Researcher: The surface this nanobody covers is a mostly helical patch of acidic, basic and hydrophobic side chains on an HPt domain-containing protein from an unclassified Mortierella.

The target sequence: MDDEDEFSKNLVHNYFEQAQSAFDDMDAAMSSSDLAALSRLGHFLKGSSAQLGVLKVKASCEKLQYYGQGKDAQGQHSHISNEEAEKQIRILLVQMRREYDEAESYLRDFYREESPLSQE

The starting nanobody: QVQLQESGGGLVQAGDSLRLSCTTSGSAIIGRSMGWFRQAPGEEREFGASIDSDGNTNYADSVKGRFTISRDNAKNTVYLQMNSLKAEDTAVYYCAAFGIIGGVGVDGVRYWGQGTQVTVSS

Modelled complex:
Amino acid sequence: MDDEDEFSKNLVHNYFEQAQSAFDDMDAAMSSSDLAALSRLGHFLKGSSAQLGVLKVKASCEKLQYYGQGKDAQGQHSHISNEEAEKQIRILLVQMRREYDEAESYLRDFYREESPLSQE
Amino acid sequence: QVQLQESGGGLVQAGDSLRLSCTTSGSAIIGRSMGWFRQAPGEEREFGASIDSDGNTNYADSVKGRFTISRDNAKNTVYLQMNSLKAEDTAVYYCAAFGIIGGVGVDGVRYWGQGTQVTVSS
Repeated sequence: MDDEDEFSKNLVHNYFEQAQSAFDDMDAAMSSSDLAALSRLGHFLKGSSAQLGVLKVKASCEKLQYYGQGKDAQGQHSHISNEEAEKQIRILLVQMRREYDEAESYLRDFYREESPLSQE
Repeated sequence: QVQLQESGGGLVQAGDSLRLSCTTSGSAIIGRSMGWFRQAPGEEREFGASIDSDGNTNYADSVKGRFTISRDNAKNTVYLQMNSLKAEDTAVYYCAAFGIIGGVGVDGVRYWGQGTQVTVSS
């Protein structure tokens, strides 16, 4: 019985869906300039990413958490304006999506899953 | 695109039971709290029940003990079992998917269903 492999596949599959939901909600928070929501969303996805060892996404989520709190990328109080935080977050979300796409591809290959169909 | 579709509404007598279902398109139910709201004619939409991704539930006082929310993630479906229905339960019932972050009030809903009418006659 290979229950550990099935458990790991389910955990990874849930991560893919959680990440997509988190990205959707991050886009909505950006549209409303809700920095507090972006910080909490960063914290959420950081935890999920850490659980699976998705280290690049985890690190980017940590920066998102800090920018949403008005801190710099290292988590120090820098008194950046909300406008500057939003600018940095916009750049970061592009990077984070690329990092996530790389991780998704790696994890699907590791578990011998097909890449997601883009349509049809 | 997330779509929520309710079913199971109808006309019943006071004291009857009904079970509402809410089926989501895709897998958006996973990782989200889900809920049921209701809106009587001329009233604001009000919270009825919620269930988080771990299965923990919350209920409005007006329905506690009579309604039970549940979820079946394998079927992408949320249910509302409504027992001991009263005329005051007459409303359009809406399935809701909450944002990953935020409360379970109306302002926390990310996606709404179209609603299903429940009418309880005395």

How do they meet?

Modeller: All structures and outcomes here are computed predictions, plausible but untested by experiment. Numbering runs sequentially along each chain, without an antibody scheme. In the binder's CDR1 loop, Ser27 and Ile30 touch target Glu17, and Arg32 forms a salt bridge with target Asp25. In CDR3, Arg110 also pairs with Asp25, while Ile100 and Ile101 together cover target Ser21, Arg40, Leu41 and Phe44.

Researcher: What happens with methionine in place of binder Ile30, which rests against target Glu17?

Modeller: It is predicted to improve binding, and this becomes the working design. Met30 keeps that contact and adds a backbone hydrogen bond to target Ser21. Its unbranched side chain may let the loop settle more comfortably.

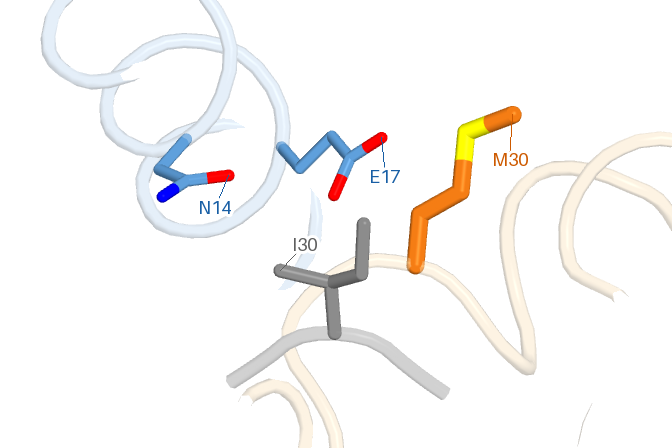
Methionine in place of Ile30 near target Asn14 and Glu17, with the old side chain gray, the new one orange and target residues blue. Only one of the repeated predictions is pictured each time, with dashes for its possible hydrogen bonds; the text goes by what most predictions agree on, which may be fewer bonds.

Researcher: And phenylalanine in place of binder Arg32? The arginine pairs with target Asp25, touches Ser21 and hydrogen-bonds to that serine's backbone.

Modeller: Predicted binding is sharply reduced, so Arg32 stays. No reliable bound arrangement emerges, probably because an aromatic ring supplies neither the charge nor the hydrogen-bond donors.

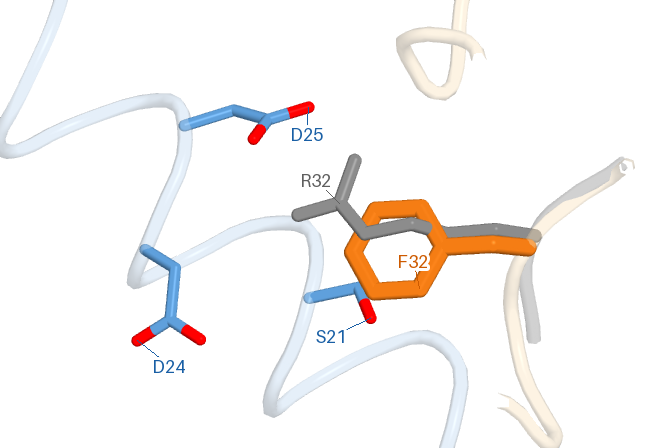
Phenylalanine in place of Arg32, overlaid on the earlier pose by target Ser21, Asp24 and Asp25.

Researcher: Suppose the binder has threonine in place of Gly31, isoleucine in place of Arg32 and arginine in place of Gly99. The glycines only graze target Glu17 and Asp25, respectively.

Modeller: The modelled interface deteriorates greatly, and none is kept. The new contacts are uncertain. Losing Arg32's salt bridge may be enough, though replacing glycines could also strain the loops.

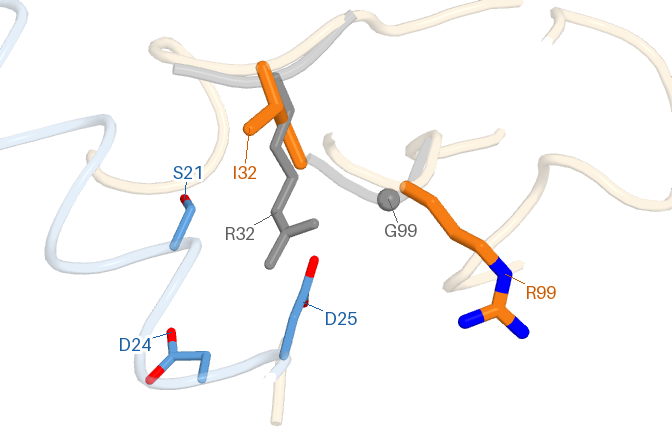
Isoleucine in place of Arg32 and arginine in place of Gly99, overlaid by target Ser21, Asp24 and Asp25.

Researcher: What about lysine in place of binder Arg32, opposite target Asp25?

Modeller: That is predicted to be strongly deleterious, leaving the binder without a dependable placement. Positive charge alone appears insufficient. Arginine stays, and its longer reach and flat, hydrogen-bonding guanidinium group may be what this site needs.

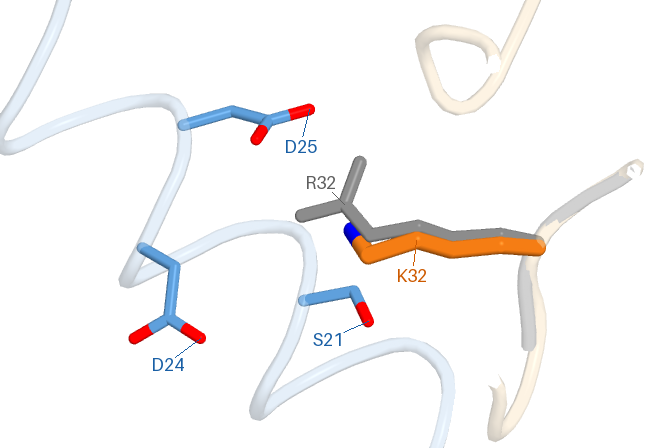
Lysine in place of Arg32, overlaid by target Ser21, Asp24 and Asp25.

Researcher: Take serine in place of Gly31, aspartate in place of Ile101 and serine in place of Arg110. Binder Gly31 brushes Glu17, Ile101 lies against Arg40, Leu41 and Phe44, and Arg110 pairs with Asp25.

Modeller: Together they are predicted to impair binding severely and are dropped. The complex is too uncertain to read, but removing hydrophobic packing and a salt bridge at once is a plausible cause.

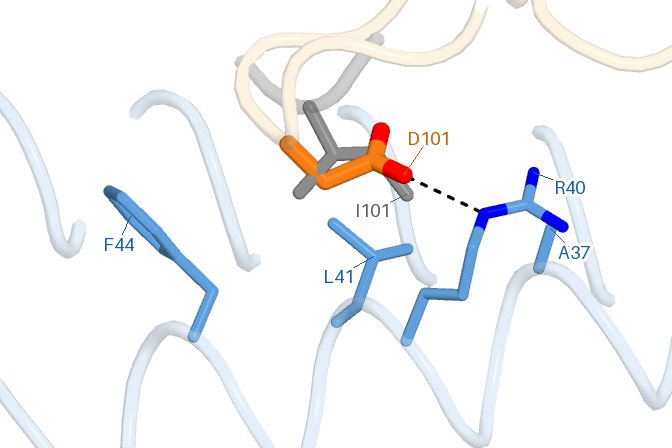
Aspartate in place of Ile101, with target Ala37, Arg40, Leu41 and Phe44.

Researcher: How about asparagine in place of Met30, tryptophan in place of Ile100 and tyrosine in place of Ile101? Binder Met30 meets Glu17 and Ser21. Ile100 touches Ser21 and Ala22, shares Phe44 with Ile101, and makes a backbone hydrogen bond to Asp25.

Modeller: Predicted binding is greatly reduced, so the working design stands. No clear docking position appears. Two large rings may crowd the patch, although no substitution can be blamed individually.

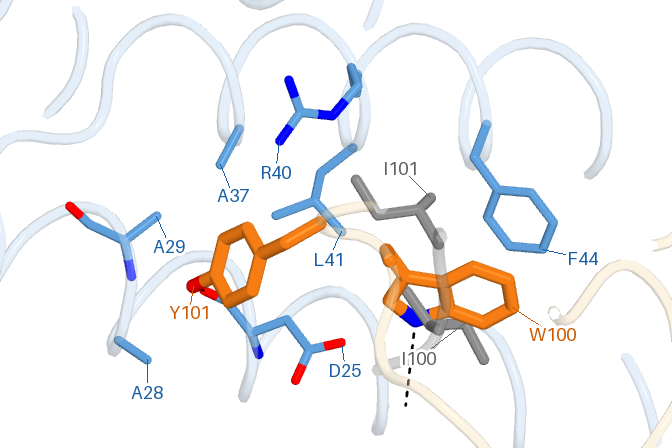
Tryptophan in place of Ile100 and tyrosine in place of Ile101, near target Asp25, Arg40, Leu41 and Phe44.

Researcher: Next is serine in place of Gly31, tyrosine in place of Arg32 and leucine in place of Ile100, binder positions facing target Glu17, Asp25 and Phe44, respectively.

Modeller: This set is predicted to be highly deleterious and is discarded. Its contacts cannot be trusted. The result matches the other losses of Arg32, so it says little about leucine itself.

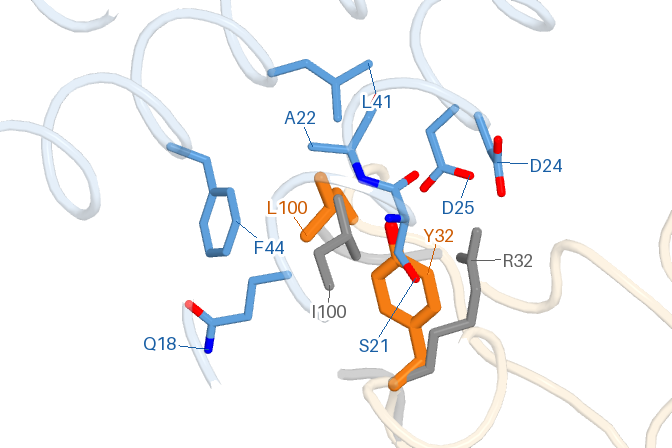
Leucine in place of Ile100 and tyrosine in place of Arg32, overlaid near target Ser21, Ala22, Asp25 and Phe44.

Researcher: What of glutamate in place of Ile101 and alanine in place of Asp107? Binder Ile101 covers target Arg40, Leu41 and Phe44, while Asp107 has no consistent partner.

Modeller: The modelled interface improves, and both join the working design. Glu101 still leans on Arg40 and Leu41 and now forms a salt bridge with Arg40, while Ala107 stays out of contact. Binder Tyr111 gains hydrogen bonds to target Asp25 and the Asp24 backbone. These gains seem to outweigh the costs: Met30 and Arg32 lose their hydrogen bonds to target Ser21, and like charges approach, Glu101 near target Asp25 and Arg110 near target Arg40. Neither substitution's share is isolated.

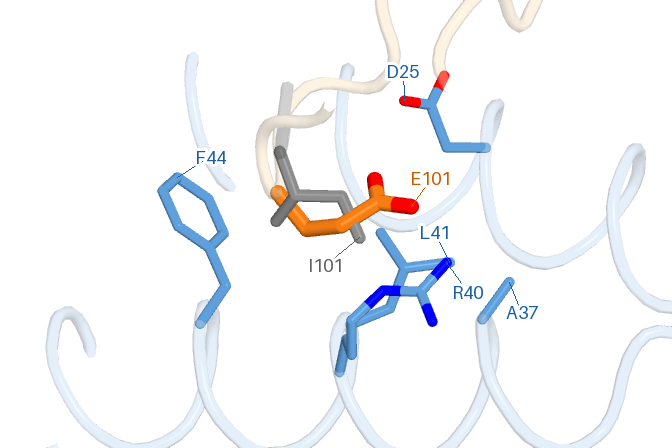
Glutamate in place of Ile101, near target Asp25, Arg40, Leu41 and Phe44.

Researcher: Now consider tryptophan in place of Ser53, valine in place of Glu101 and asparagine in place of Arg110. Binder Ser53, in CDR2, makes no regular contact, Glu101 pairs with Arg40, and Arg110 pairs with Asp25 and touches Ala28.

Modeller: They are predicted to impair binding heavily, and none carries forward. The binding geometry is unresolved, perhaps because two salt bridges disappear together.

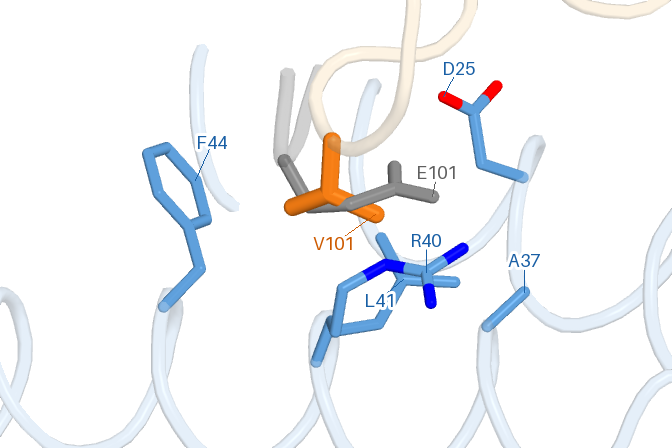
Valine in place of Glu101, near target Asp25, Arg40, Leu41 and Phe44.

Researcher: And lysine in place of Ile100, tryptophan in place of Glu101 and arginine in place of Tyr111? Those binder residues meet the target's Phe44 patch, Arg40, and the stretch bearing Asp24, Asp25 and Ala28, respectively.

Modeller: Predicted binding is much reduced, so all three are set aside. No convincing complex forms in the prediction. Placing a charge on a hydrophobic patch while losing the Arg40 pairing could contribute.

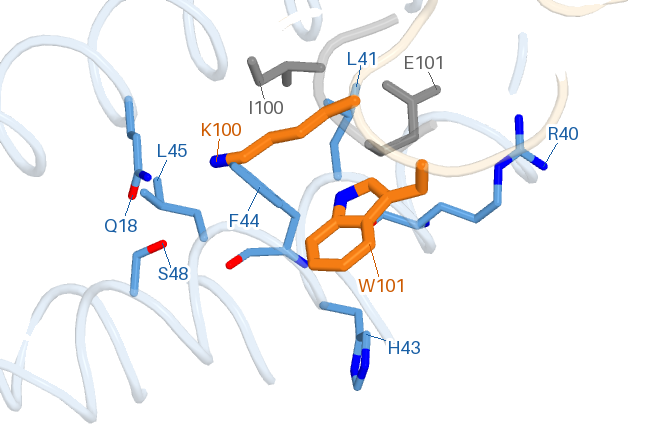
Tryptophan in place of Glu101 and lysine in place of Ile100, overlaid near target Arg40, Leu41 and Phe44.

Researcher: What about valine in place of Ile100 with phenylalanine in place of Tyr111? Binder Ile100 contacts Ser21, Ala22, Asp25 and Phe44, while Tyr111 hydrogen-bonds to Asp24 and Asp25 and rests on Asp25 and Ala28.

Modeller: The pair is predicted to be roughly neutral and is not adopted. Val100 preserves the isoleucine's contacts, while Phe111 keeps only Ala28. Binder Val2 and Ser27 gain contacts with target Asp24, which may compensate.

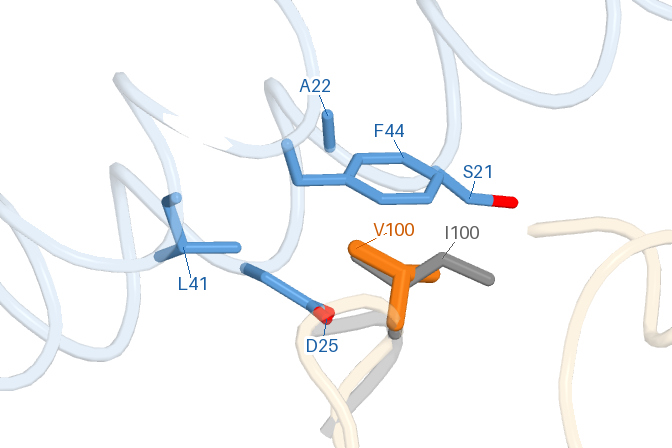
Valine in place of Ile100, with target Ser21, Ala22, Asp25, Leu41 and Phe44.

Researcher: How does arginine in place of binder Tyr111 fare alone, where the ring lies on target Asp25 and Ala28?

Modeller: The modelled interface deteriorates markedly, so tyrosine remains. Despite the nearby acids, Arg111 finds no lasting contact, and binder Arg110 loses its packing against Ala28. This spot seems to prefer a ring to another charge.

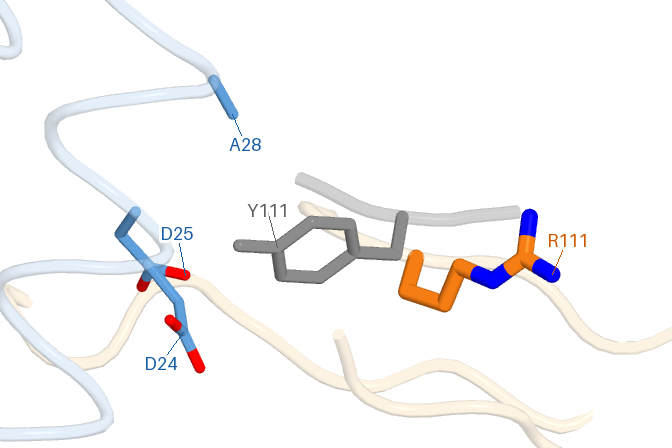
Arginine in place of Tyr111, with target Asp24, Asp25 and Ala28.

Researcher: And valine in place of binder Ile100 alone, against target Ser21, Ala22, Asp25 and Phe44?

Modeller: Predicted binding is essentially unchanged, and the working design keeps isoleucine. Valine retains Ala22, Phe44 and the backbone hydrogen bond to Asp25, which apparently suffice, even though binder Arg110 loses its salt bridge.

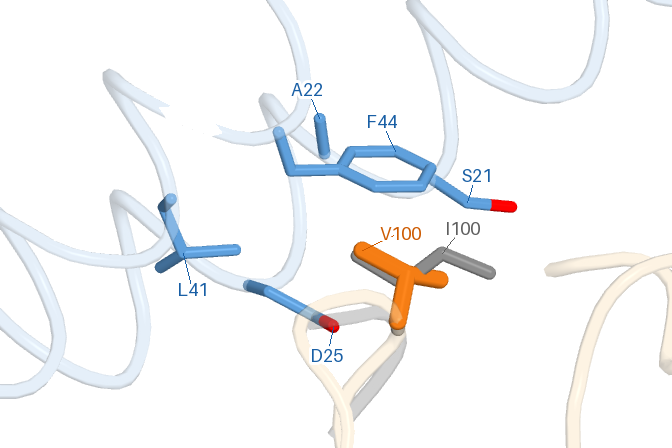
Valine in place of Ile100, beside target Ser21, Ala22, Asp25, Leu41 and Phe44.

Researcher: What about just phenylalanine in place of binder Tyr111, which hydrogen-bonds to target Asp24 and Asp25?

Modeller: It is predicted to be about neutral and is not carried forward. The ring still rests on Asp25 and Ala28, and binder Val2 gains contact with Asp24. Set beside the arginine result, this suggests that the ring matters more than the hydroxyl.

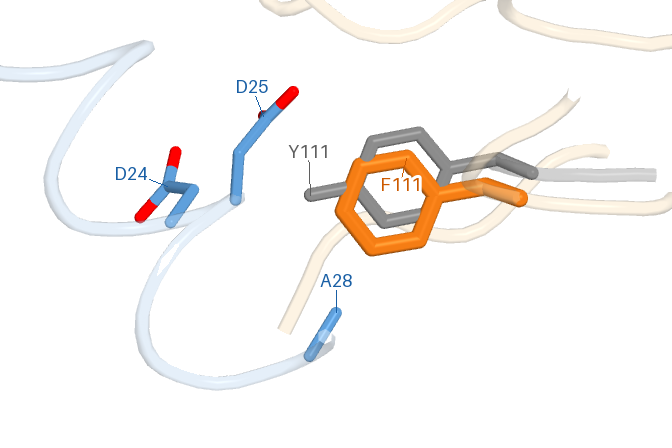
Phenylalanine in place of Tyr111, with target Asp24, Asp25 and Ala28.

Researcher: The next round puts leucine in place of binder Ser27, which has no persistent target contact in the working design.

Modeller: That is predicted to impair binding substantially, so serine stays. Leu27 does not engage the target either, and binder Tyr111 loses its packing against target Asp25. The contacts do not explain so large an effect.

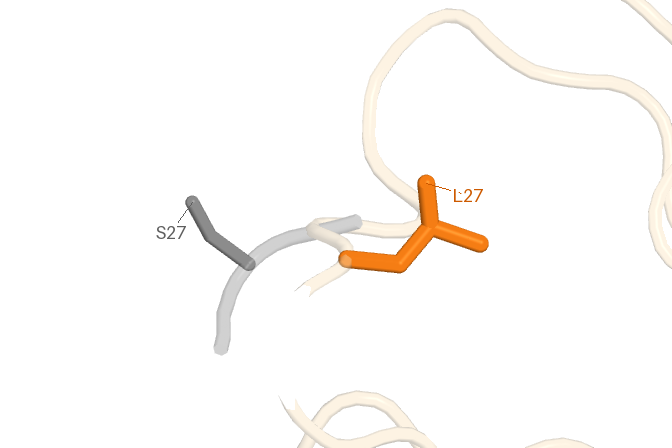
Leucine in place of Ser27, with the earlier binder overlaid on the new pose and no target residue near enough to draw.

Researcher: What happens with lysine in place of Met30, valine in place of Ile100 and glutamate in place of Val106? Binder Met30 now only skims Glu17 and Ser21, Ile100 occupies the Phe44 patch, and Val106 has no stable partner.

Modeller: The combination is predicted to be beneficial, and all three are kept. Lys30 forms a salt bridge with target Glu17. Val100 holds Ser21, Ala22, Phe44 and the backbone bond to Asp25, Glu106 makes no consistent contact, and binder Arg110 loses its salt bridge. Since valine alone is neutral, the new charge pair is a likely contributor, though it is not isolated.

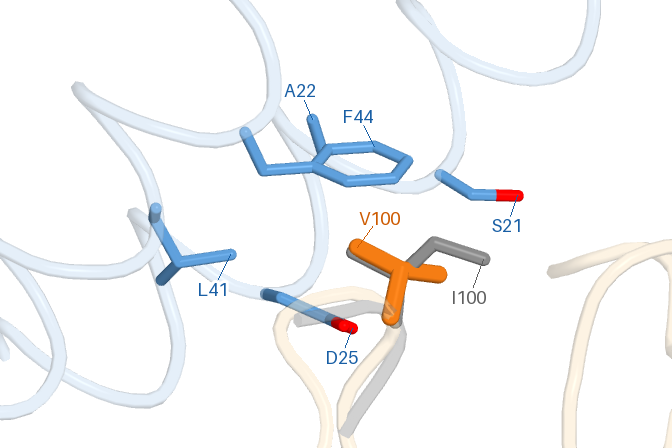
Valine in place of Ile100, among target Ser21, Ala22, Asp25, Leu41 and Phe44.

Researcher: Which design comes out best overall?

Modeller: This last one, with a confidently modelled interface and predicted binding far better than at the start. It carries Lys30, Val100, Glu101, Glu106 and Ala107.

Its sequence: QVQLQESGGGLVQAGDSLRLSCTTSGSAIKGRSMGWFRQAPGEEREFGASIDSDGNTNYADSVKGRFTISRDNAKNTVYLQMNSLKAEDTAVYYCAAFGVEGGVGEAGVRYWGQGTQVTVSS

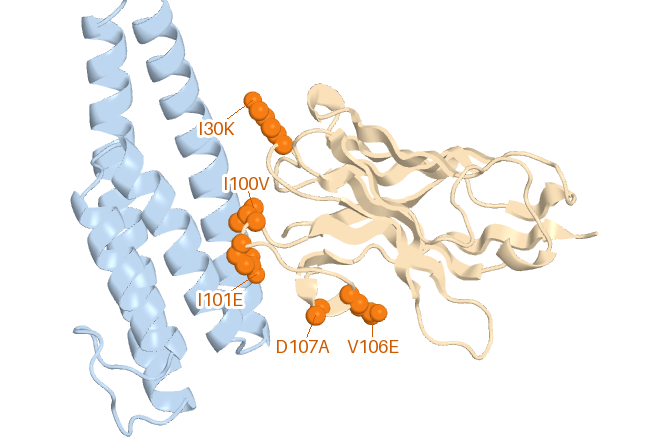
The whole final complex, with the target pale blue, the binder pale orange and side chains that differ from the start as orange spheres.

Researcher: So what does this target want from a binder?

Modeller: The predictions favor matched charges around a compact hydrophobic contact. Binder position 32 needs arginine facing target Asp25, and position 100 suits valine or isoleucine against target Ala22 and Phe44. Position 111 wants a tyrosine or phenylalanine ring over target Ala28. Lysine at 30 and glutamate at 101 complement target Glu17 and Arg40, though each arrives alongside other substitutions. Binder Arg110 lies against Asp25 and Ala28, but its salt bridge appears dispensable.

The predictions argue against replacing Arg32, even with lysine, and against arginine at 111 or leucine at 27. More tentatively, since the evidence comes from combined substitutions, they disfavor large aromatics at 100 and 101, lysine at 100 and the removal of Arg110.